The binder covers a patch of the bacterial SsrA-binding protein where strands, loops and the ends of helices meet. Hydrophobic side chains and exposed backbone lie in the middle of this surface, with charged residues, many of them lysines, around the rim.

The target sequence is: MKVLNKNVRREFEILDTYEAGITLTGPEVKAIRTRGIKLDGSFVKIVGNEIHLINANIPIYEYADLENYDSKRTRKLLLHKKEILKLQSKLSQKPNLTIVPVSCYNKGSLIKLGIALGRGKKLWERKKVEKDTSEKRRMQKEVKEYLKK

The starting design, a helical minibinder of 92 residues, is: DLEEIFEEYEENYDPDLVLELIQGFAEKAPETAKDEARMARRAAAVLKEILKKGKDLTEDQRDAIEMYIEWFEEYAAEAEEEAEEEEEEENQ

Backbone model:
Amino acid sequence: MKVLNKNVRREFEILDTYEAGITLTGPEVKAIRTRGIKLDGSFVKIVGNEIHLINANIPIYEYADLENYDSKRTRKLLLHKKEILKLQSKLSQKPNLTIVPVSCYNKGSLIKLGIALGRGKKLWERKKVEKDTSEKRRMQKEVKEYLKK
Amino acid sequence: DLEEIFEEYEENYDPDLVLELIQGFAEKAPETAKDEARMARRAAAVLKEILKKGKDLTEDQRDAIEMYIEWFEEYAAEAEEEAEEEEEEENQ
Repeated sequence: MKVLNKNVRREFEILDTYEAGITLTGPEVKAIRTRGIKLDGSFVKIVGNEIHLINANIPIYEYADLENYDSKRTRKLLLHKKEILKLQSKLSQKPNLTIVPVSCYNKGSLIKLGIALGRGKKLWERKKVEKDTSEKRRMQKEVKEYLKK
Repeated sequence: DLEEIFEEYEENYDPDLVLELIQGFAEKAPETAKDEARMARRAAAVLKEILKKGKDLTEDQRDAIEMYIEWFEEYAAEAEEEAEEEEEEENQ
């Protein structure tokens, strides 16, 4: 199994990649192995010493008993401390960097999440960038709202 | 205290606490590679005891525990390699 976050490579220039574990329940492990994970719209955030996968979707519809299951619950990632510190350092040094999930895959029997340090591509900064100020403001507002979630 | 968390799981082989152990590991920030390795090896050992002594494990619980045992063993080996490199540099 390998799931790609296809839109991320169109929206971001990928600088560095890292490999993380995900904290999952037994049913979630089975769901990822059989159906995968939906990474569209998800992102990664470091809070304190913890690193989190936010808004990733693992649907489990086969179990009607899971009425209280939140398929988009925030999930803690497993990463070496030195890697978390390196990410924090790079984020603090360069504006416009973010952490995005790029893939979820099997490595042997293990479930791994590929995450990347990426720089947002500013489509309006190329030859076409001056033609629509209202679109630019809407995009900036959308990014600001995304970061608030 | 992480040691208290591991002791709780070692005394209670309840598979419902497996997620709490994994999340507790993810929340801790060991200061050295040697401590990272020690913690990961202990997490794997606790999970092995849960797998061996746990009652009424579902197939899904068993599969997840086996995966995390392997995950923590790989994680520990990576941290041990770094800790050994640090010791060699000090001795040279």

Every structure and every change in binding here is computed by a model, not measured. Each round makes one or more replacements in the baseline, the best design so far.

## Round 1: E74W

In the binder's fourth helix, E74 forms a salt bridge with the target's K112. What does E74W do to target engagement?

It probably weakens it greatly, and the model can no longer place the binder with confidence. Tryptophan removes the charge that paired with the lysine and adds a bulky ring, and either could be the problem. The starting design remains the baseline.

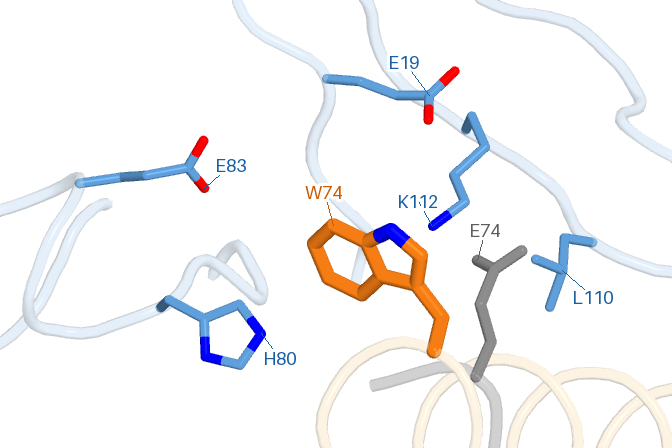
E74W near target E19, H80, L110 and K112, with the old side chain in gray, the new one in orange and target residues in blue. Throughout, dashed lines are the polar contacts of just the one model drawn; only those that persist from model to model count as bonds in the text.

## Round 2: E36Q/E82R

The binder's E36, in the third helix, hydrogen bonds to target H80 and the backbone of K81. Its E82, in the fourth, pairs with target K82. Does E36Q/E82R increase binding, decrease it or leave it unchanged?

Predicted binding decreases sharply, with no reliable bound structure, so the baseline stands. Both replacements remove negative charge beside a basic stretch of the target, and arginine would face a like charge. That plausibly explains the loss, though their shares cannot be separated.

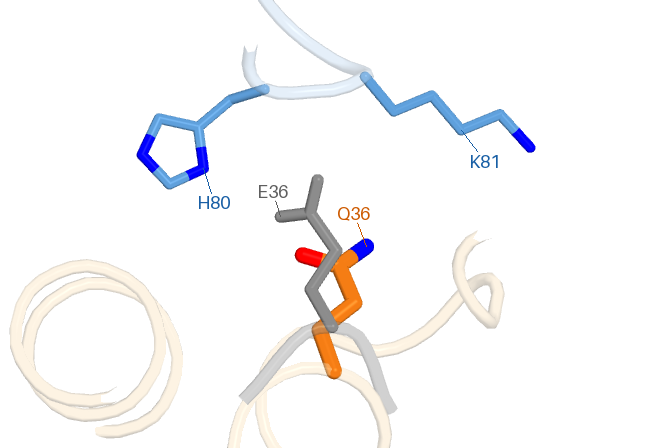
E36Q beside target H80 and K81.

## Round 3: A29D

A29 sits in the loop after the binder's second helix and rests against target K81. Is binding diminished in the A29D variant?

No, it is predicted to be enhanced. D29 forms a salt bridge with K81 and a hydrogen bond with target N49, while the binder's neighboring P30 also settles against K81. A short acidic side chain seems to make use of polar partners that alanine could not. A29D joins the baseline.

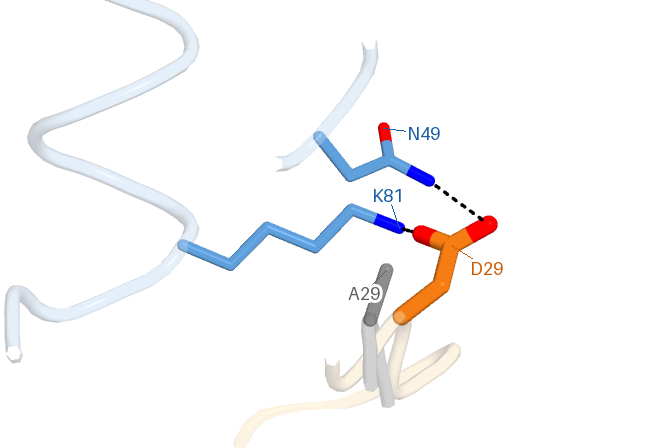
A29D with target N49 and K81.

## Round 4: Q23E/M67F/Y75H

The binder's Q23, in the second helix, touches target T23 and K76. In its fourth helix, M67 nestles among target V29, L110 and I111, while Y75 lies against L79 and H80 and hydrogen bonds to the L79 backbone. How does Q23E/M67F/Y75H affect engagement?

Engagement is probably much weaker. No trustworthy complex emerges, and the baseline is kept. A rigid phenylalanine may fit poorly where flexible methionine did, but this round alone cannot single out a cause.

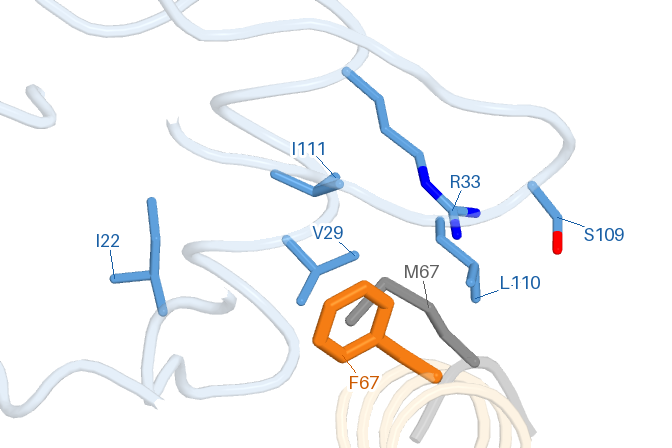
M67F among target I22, V29, L110 and I111.

## Round 5: E78R/E82Y

Toward the end of the binder's fourth helix, E78 hydrogen bonds to target H80, and E82 makes its salt bridge to target K82. Is binding increased, decreased or unchanged by E78R/E82Y?

It is greatly decreased in the prediction, and the binder's placement becomes uncertain. Tyrosine cannot keep the salt bridge, and arginine brings positive charge to a surface already rich in it. Either may contribute, and neither is retained.

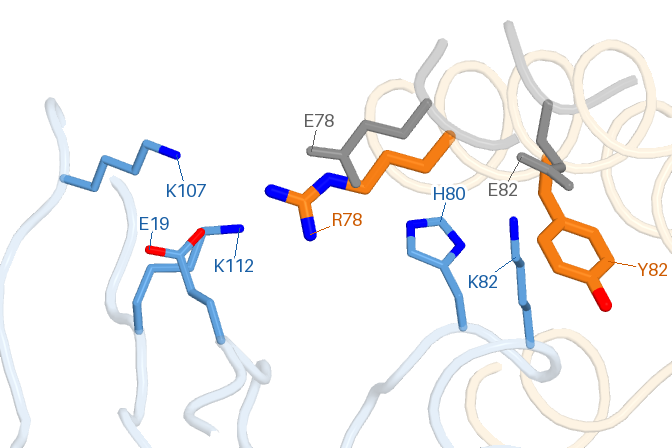
E78R/E82Y near target H80, K82, K107 and K112.

## Round 6: E27G/M67F/E82Y

The binder's E27, at the end of the second helix, pairs with target K76 but also lies close to the like-charged E50. M67 fills the hydrophobic patch at target V29, L110 and I111, and E82 pairs with target K82. Does E27G/M67F/E82Y diminish binding?

Yes, predicted binding is heavily diminished, with no dependable bound arrangement. The baseline stays. M67F and E82Y have each appeared in another unfavorable combination, so both are suspects, although neither has been tested alone.

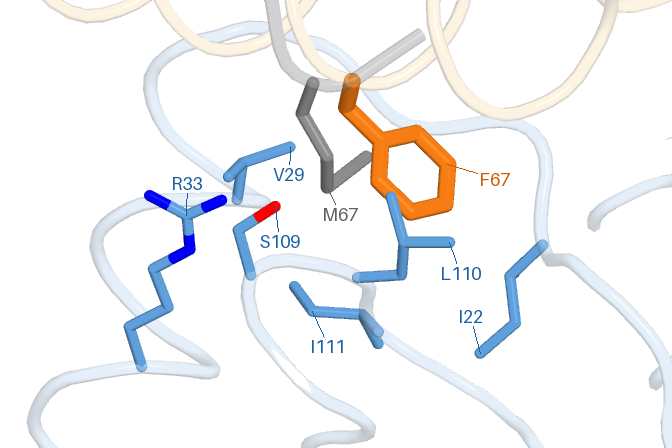
M67F with target V29, R33, L110 and I111.

## Round 7: P30F/Y68M

The binder's loop residue P30 touches target K81 and hydrogen bonds to it through the backbone. Y68, in the fourth helix, hydrogen bonds to the backbone of target I22 and L24. What follows for engagement from P30F/Y68M?

It is probably far weaker, and the pair is dropped. The model settles on no convincing complex. Methionine lacks the hydroxyl that ties tyrosine to the target backbone, and losing proline may loosen the loop, so there are plausible causes at both sites.

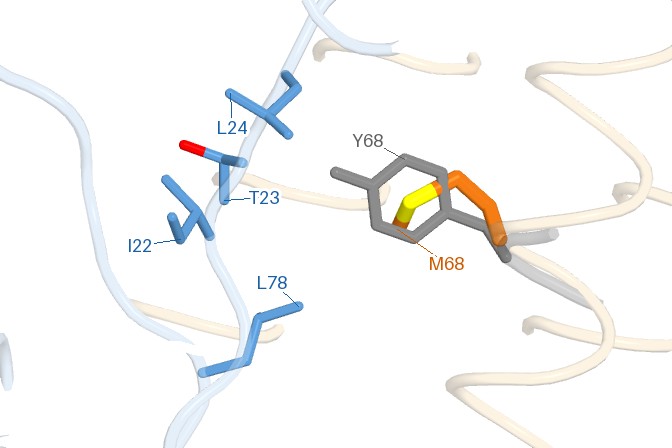
Y68M beside target I22, T23, L24 and L78.

## Round 8: E27G/W71H

The binder's E27 bridges to target K76, while W71, in the fourth helix, lies across target G21, L78 and L110. Does binding rise, fall or hold with E27G/W71H?

Predicted binding falls steeply, and the binder shifts on the target. G27 makes no lasting contact, and H71 reaches only L78. The binder's L19 also lets go of target T23 and L24, and its I22 leaves L78. Histidine is probably too small and polar to stand in for tryptophan, though the lost salt bridge may matter too. The baseline is unchanged.

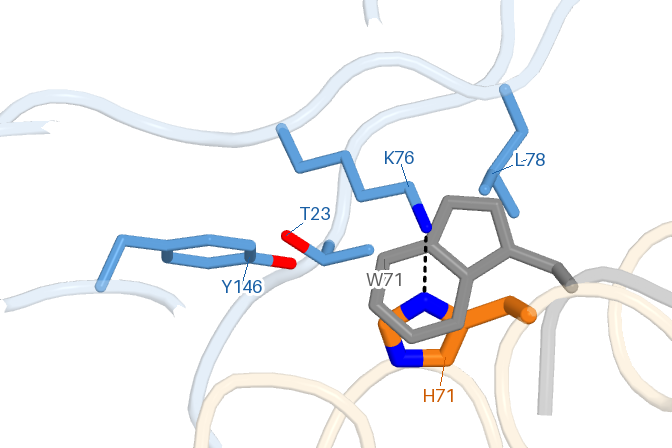
W71H with target T23, K76 and L78.

## Round 9: Q23E/A64Q

The binder's Q23 rests on target T23 and K76, and A64, in the fourth helix, touches target V29. Is binding diminished by Q23E/A64Q?

No, the model predicts it is enhanced, and both replacements enter the baseline. E23 keeps the old contacts and adds a salt bridge to target R73. Q64 reaches along target T25 and G26 to hydrogen bond with the L24 backbone.

Elsewhere, the binder's D63 pairs with target R33, its D60 moves from target K30 to P27, and its P30 loses hold of K81. The new polar contacts may outweigh the losses, but the credit belongs to the pair.

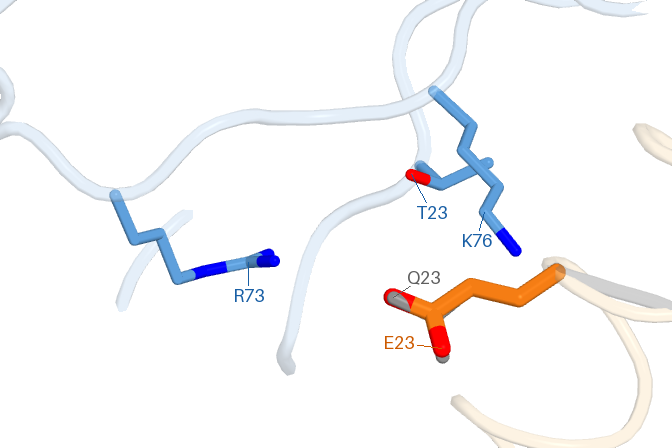
Q23E with target T23, R73 and K76.

## Round 10: Y75H

The binder's Y75 touches target L79 and H80 and hydrogen bonds to the L79 backbone. What does Y75H do to engagement on its own?

There is probably little change, so the baseline keeps tyrosine. H75 gives up L79 but stays against H80, which the binder's E78 now also leans on. Binder D60 trades its contact with target P27 for a hydrogen bond to Y61.

A smaller ring appears sufficient here. With Q23E also tolerated, suspicion for round 4 falls more heavily on M67F.

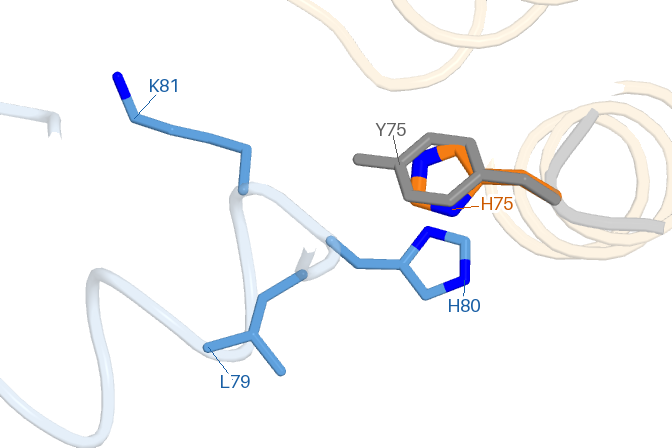
Y75H beside target L79, H80 and K81.

## Round 11: E78Q

The binder's E78 hydrogen bonds to target H80. Is binding increased, decreased or unchanged with E78Q?

It is about unchanged in the prediction, and the replacement is not adopted. Q78 keeps the hydrogen bond, suggesting that this position can do without a charge. Nearby, the binder's E36 loses its own hydrogen bond to H80 and its E74 comes close to the like-charged target E19, with no evident net cost.

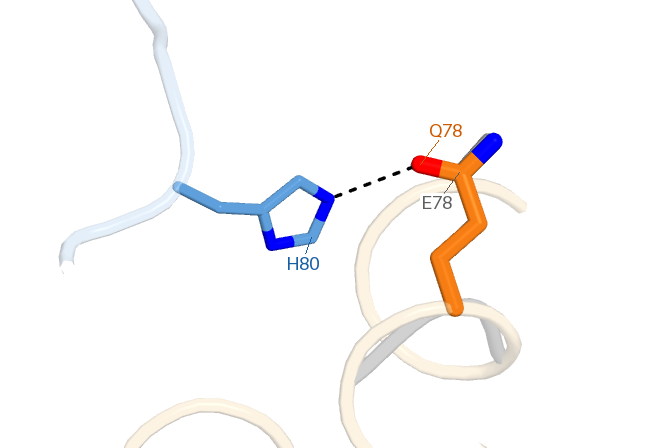
E78Q beside target H80.

## Round 12: E23D

The binder's E23 touches target T23 and K76 and forms a salt bridge with R73. Does shortening it with E23D diminish binding?

No, predicted binding is essentially undiminished, and glutamate stays in the baseline. D23 loses the bridge to R73 but hydrogen bonds to T23 and still touches K76. Either the new bond compensates, or the salt bridge was contributing little.

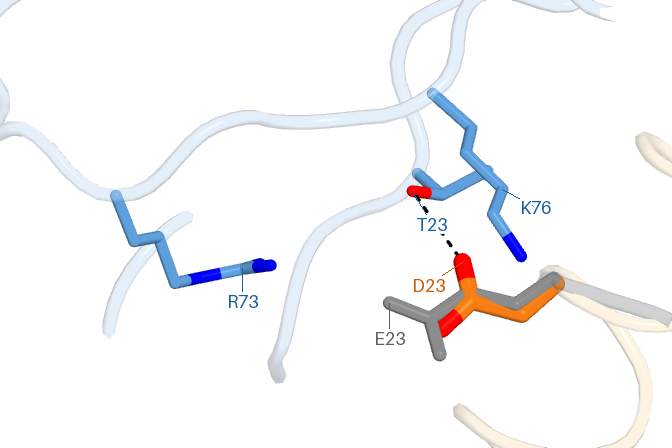
E23D with target T23, R73 and K76.

## Round 13: M39L/D63V/Y75H

The binder's M39, in the third helix, has no consistent contact with the target. In the fourth helix, D63 pairs with target R33, and Y75 sits against target L79 and H80. How does engagement respond to M39L/D63V/Y75H?

It is probably stronger, and all three replacements are carried forward. V63 packs against target V29 and K30, H75 now hydrogen bonds to H80, and L39 stays clear of the target. The binder's A26 meets target L78, its D60 pairs with K30 and its P30 regains a backbone bond to K81, while its L19 leaves L24.

Valine may extend the hydrophobic contact around V29. Since Y75H alone changed little, the gain presumably involves the other replacements or the combination.

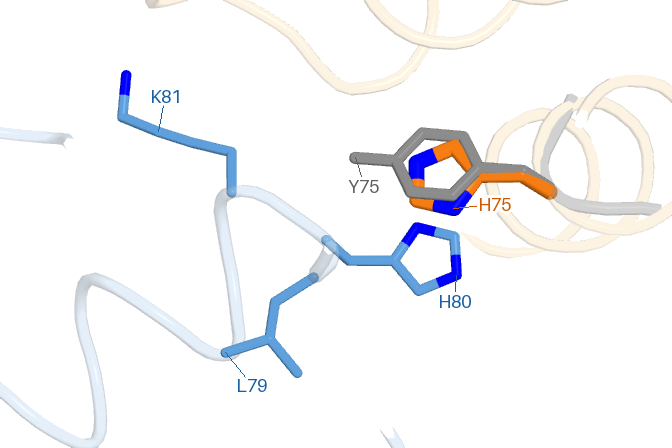
Y75H next to target L79, H80 and K81.

## Round 14: E59M/Q64E/H75D

Along the binder's fourth helix, E59 only grazes target K30, Q64 hydrogen bonds to the target's L24 backbone, and H75 both touches and hydrogen bonds to target H80. Does E59M/Q64E/H75D raise binding, lower it or leave it alone?

It lowers predicted binding drastically, leaving no credible bound structure, and the baseline holds. Glutamate cannot donate a hydrogen bond to a backbone carbonyl as glutamine can, and aspartate removes the ring that lay against H80. Both are plausible causes, and E59M cannot be excluded.

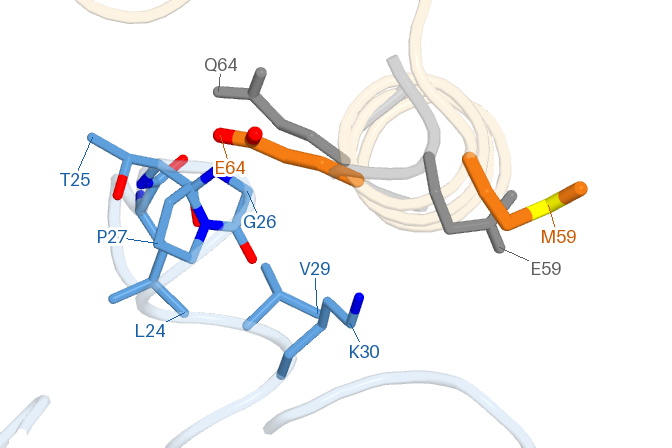
Q64E and E59M near target L24, T25, G26 and K30.

## Round 15: P30V

The binder's P30 makes a backbone hydrogen bond to target K81. Is binding diminished in the P30V variant?

Yes, it is predicted to be diminished, though less severely than in round 14. V30 touches K81 without the hydrogen bond. The binder's K28 loses its backbone bond to target N49, and its A26 leaves K76. Proline probably holds the loop in a shape that serves its neighbors, which would also fit round 7. The baseline keeps it.

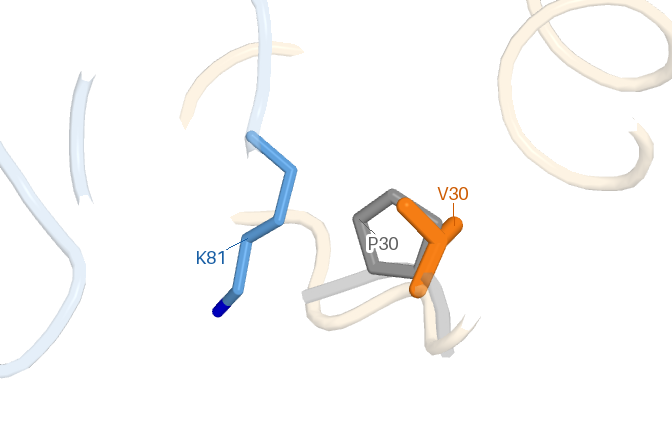
P30V beside target K81.

## What this target wants

The best design comes from round 13 and carries Q23E/A29D/M39L/D63V/A64Q/Y75H. It has a confidently modeled interface and is predicted to bind far better than the starting design.

Its sequence is: DLEEIFEEYEENYDPDLVLELIEGFAEKDPETAKDEARLARRAAAVLKEILKKGKDLTEDQRVQIEMYIEWFEEHAAEAEEEAEEEEEEENQ

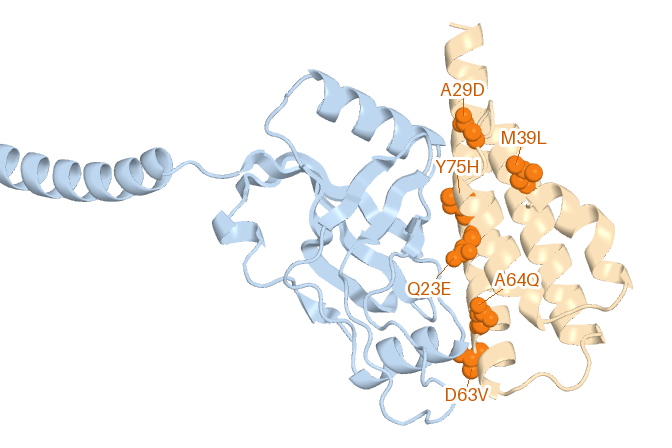
The final complex, with the target in pale blue, the binder in pale orange and side chains that differ from the start as orange spheres.

The predictions favor a hydrophobic center on the binder's fourth helix, with V63 and flexible M67 against target V29, and M67 and the broad ring of W71 against L110. Beside these, they favor side chains that can hydrogen bond to the exposed target backbone at I22 and L24, as Y68 and Q64 do. Much of this evidence comes from combined replacements.

Around the rim, the model prefers acids facing lysines: binder D29 at target K81, E74 at K112 and, less certainly, E27 at K76 and E82 at K82. The clearest single-residue evidence supports D29, E74 and the loop proline P30. Binder E36, H75 and E78 gather around target H80, and there is some latitude here and at position 23: tyrosine or histidine at 75, glutamate or glutamine at 78, and glutamate or aspartate at 23.

The predictions argue against tryptophan at binder position 74 and against giving up the loop proline. More tentatively, they disfavor arginine facing the basic rim, phenylalanine at 67, a smaller ring at 71, loss of the hydroxyl at 68, and acids at 64 and 75.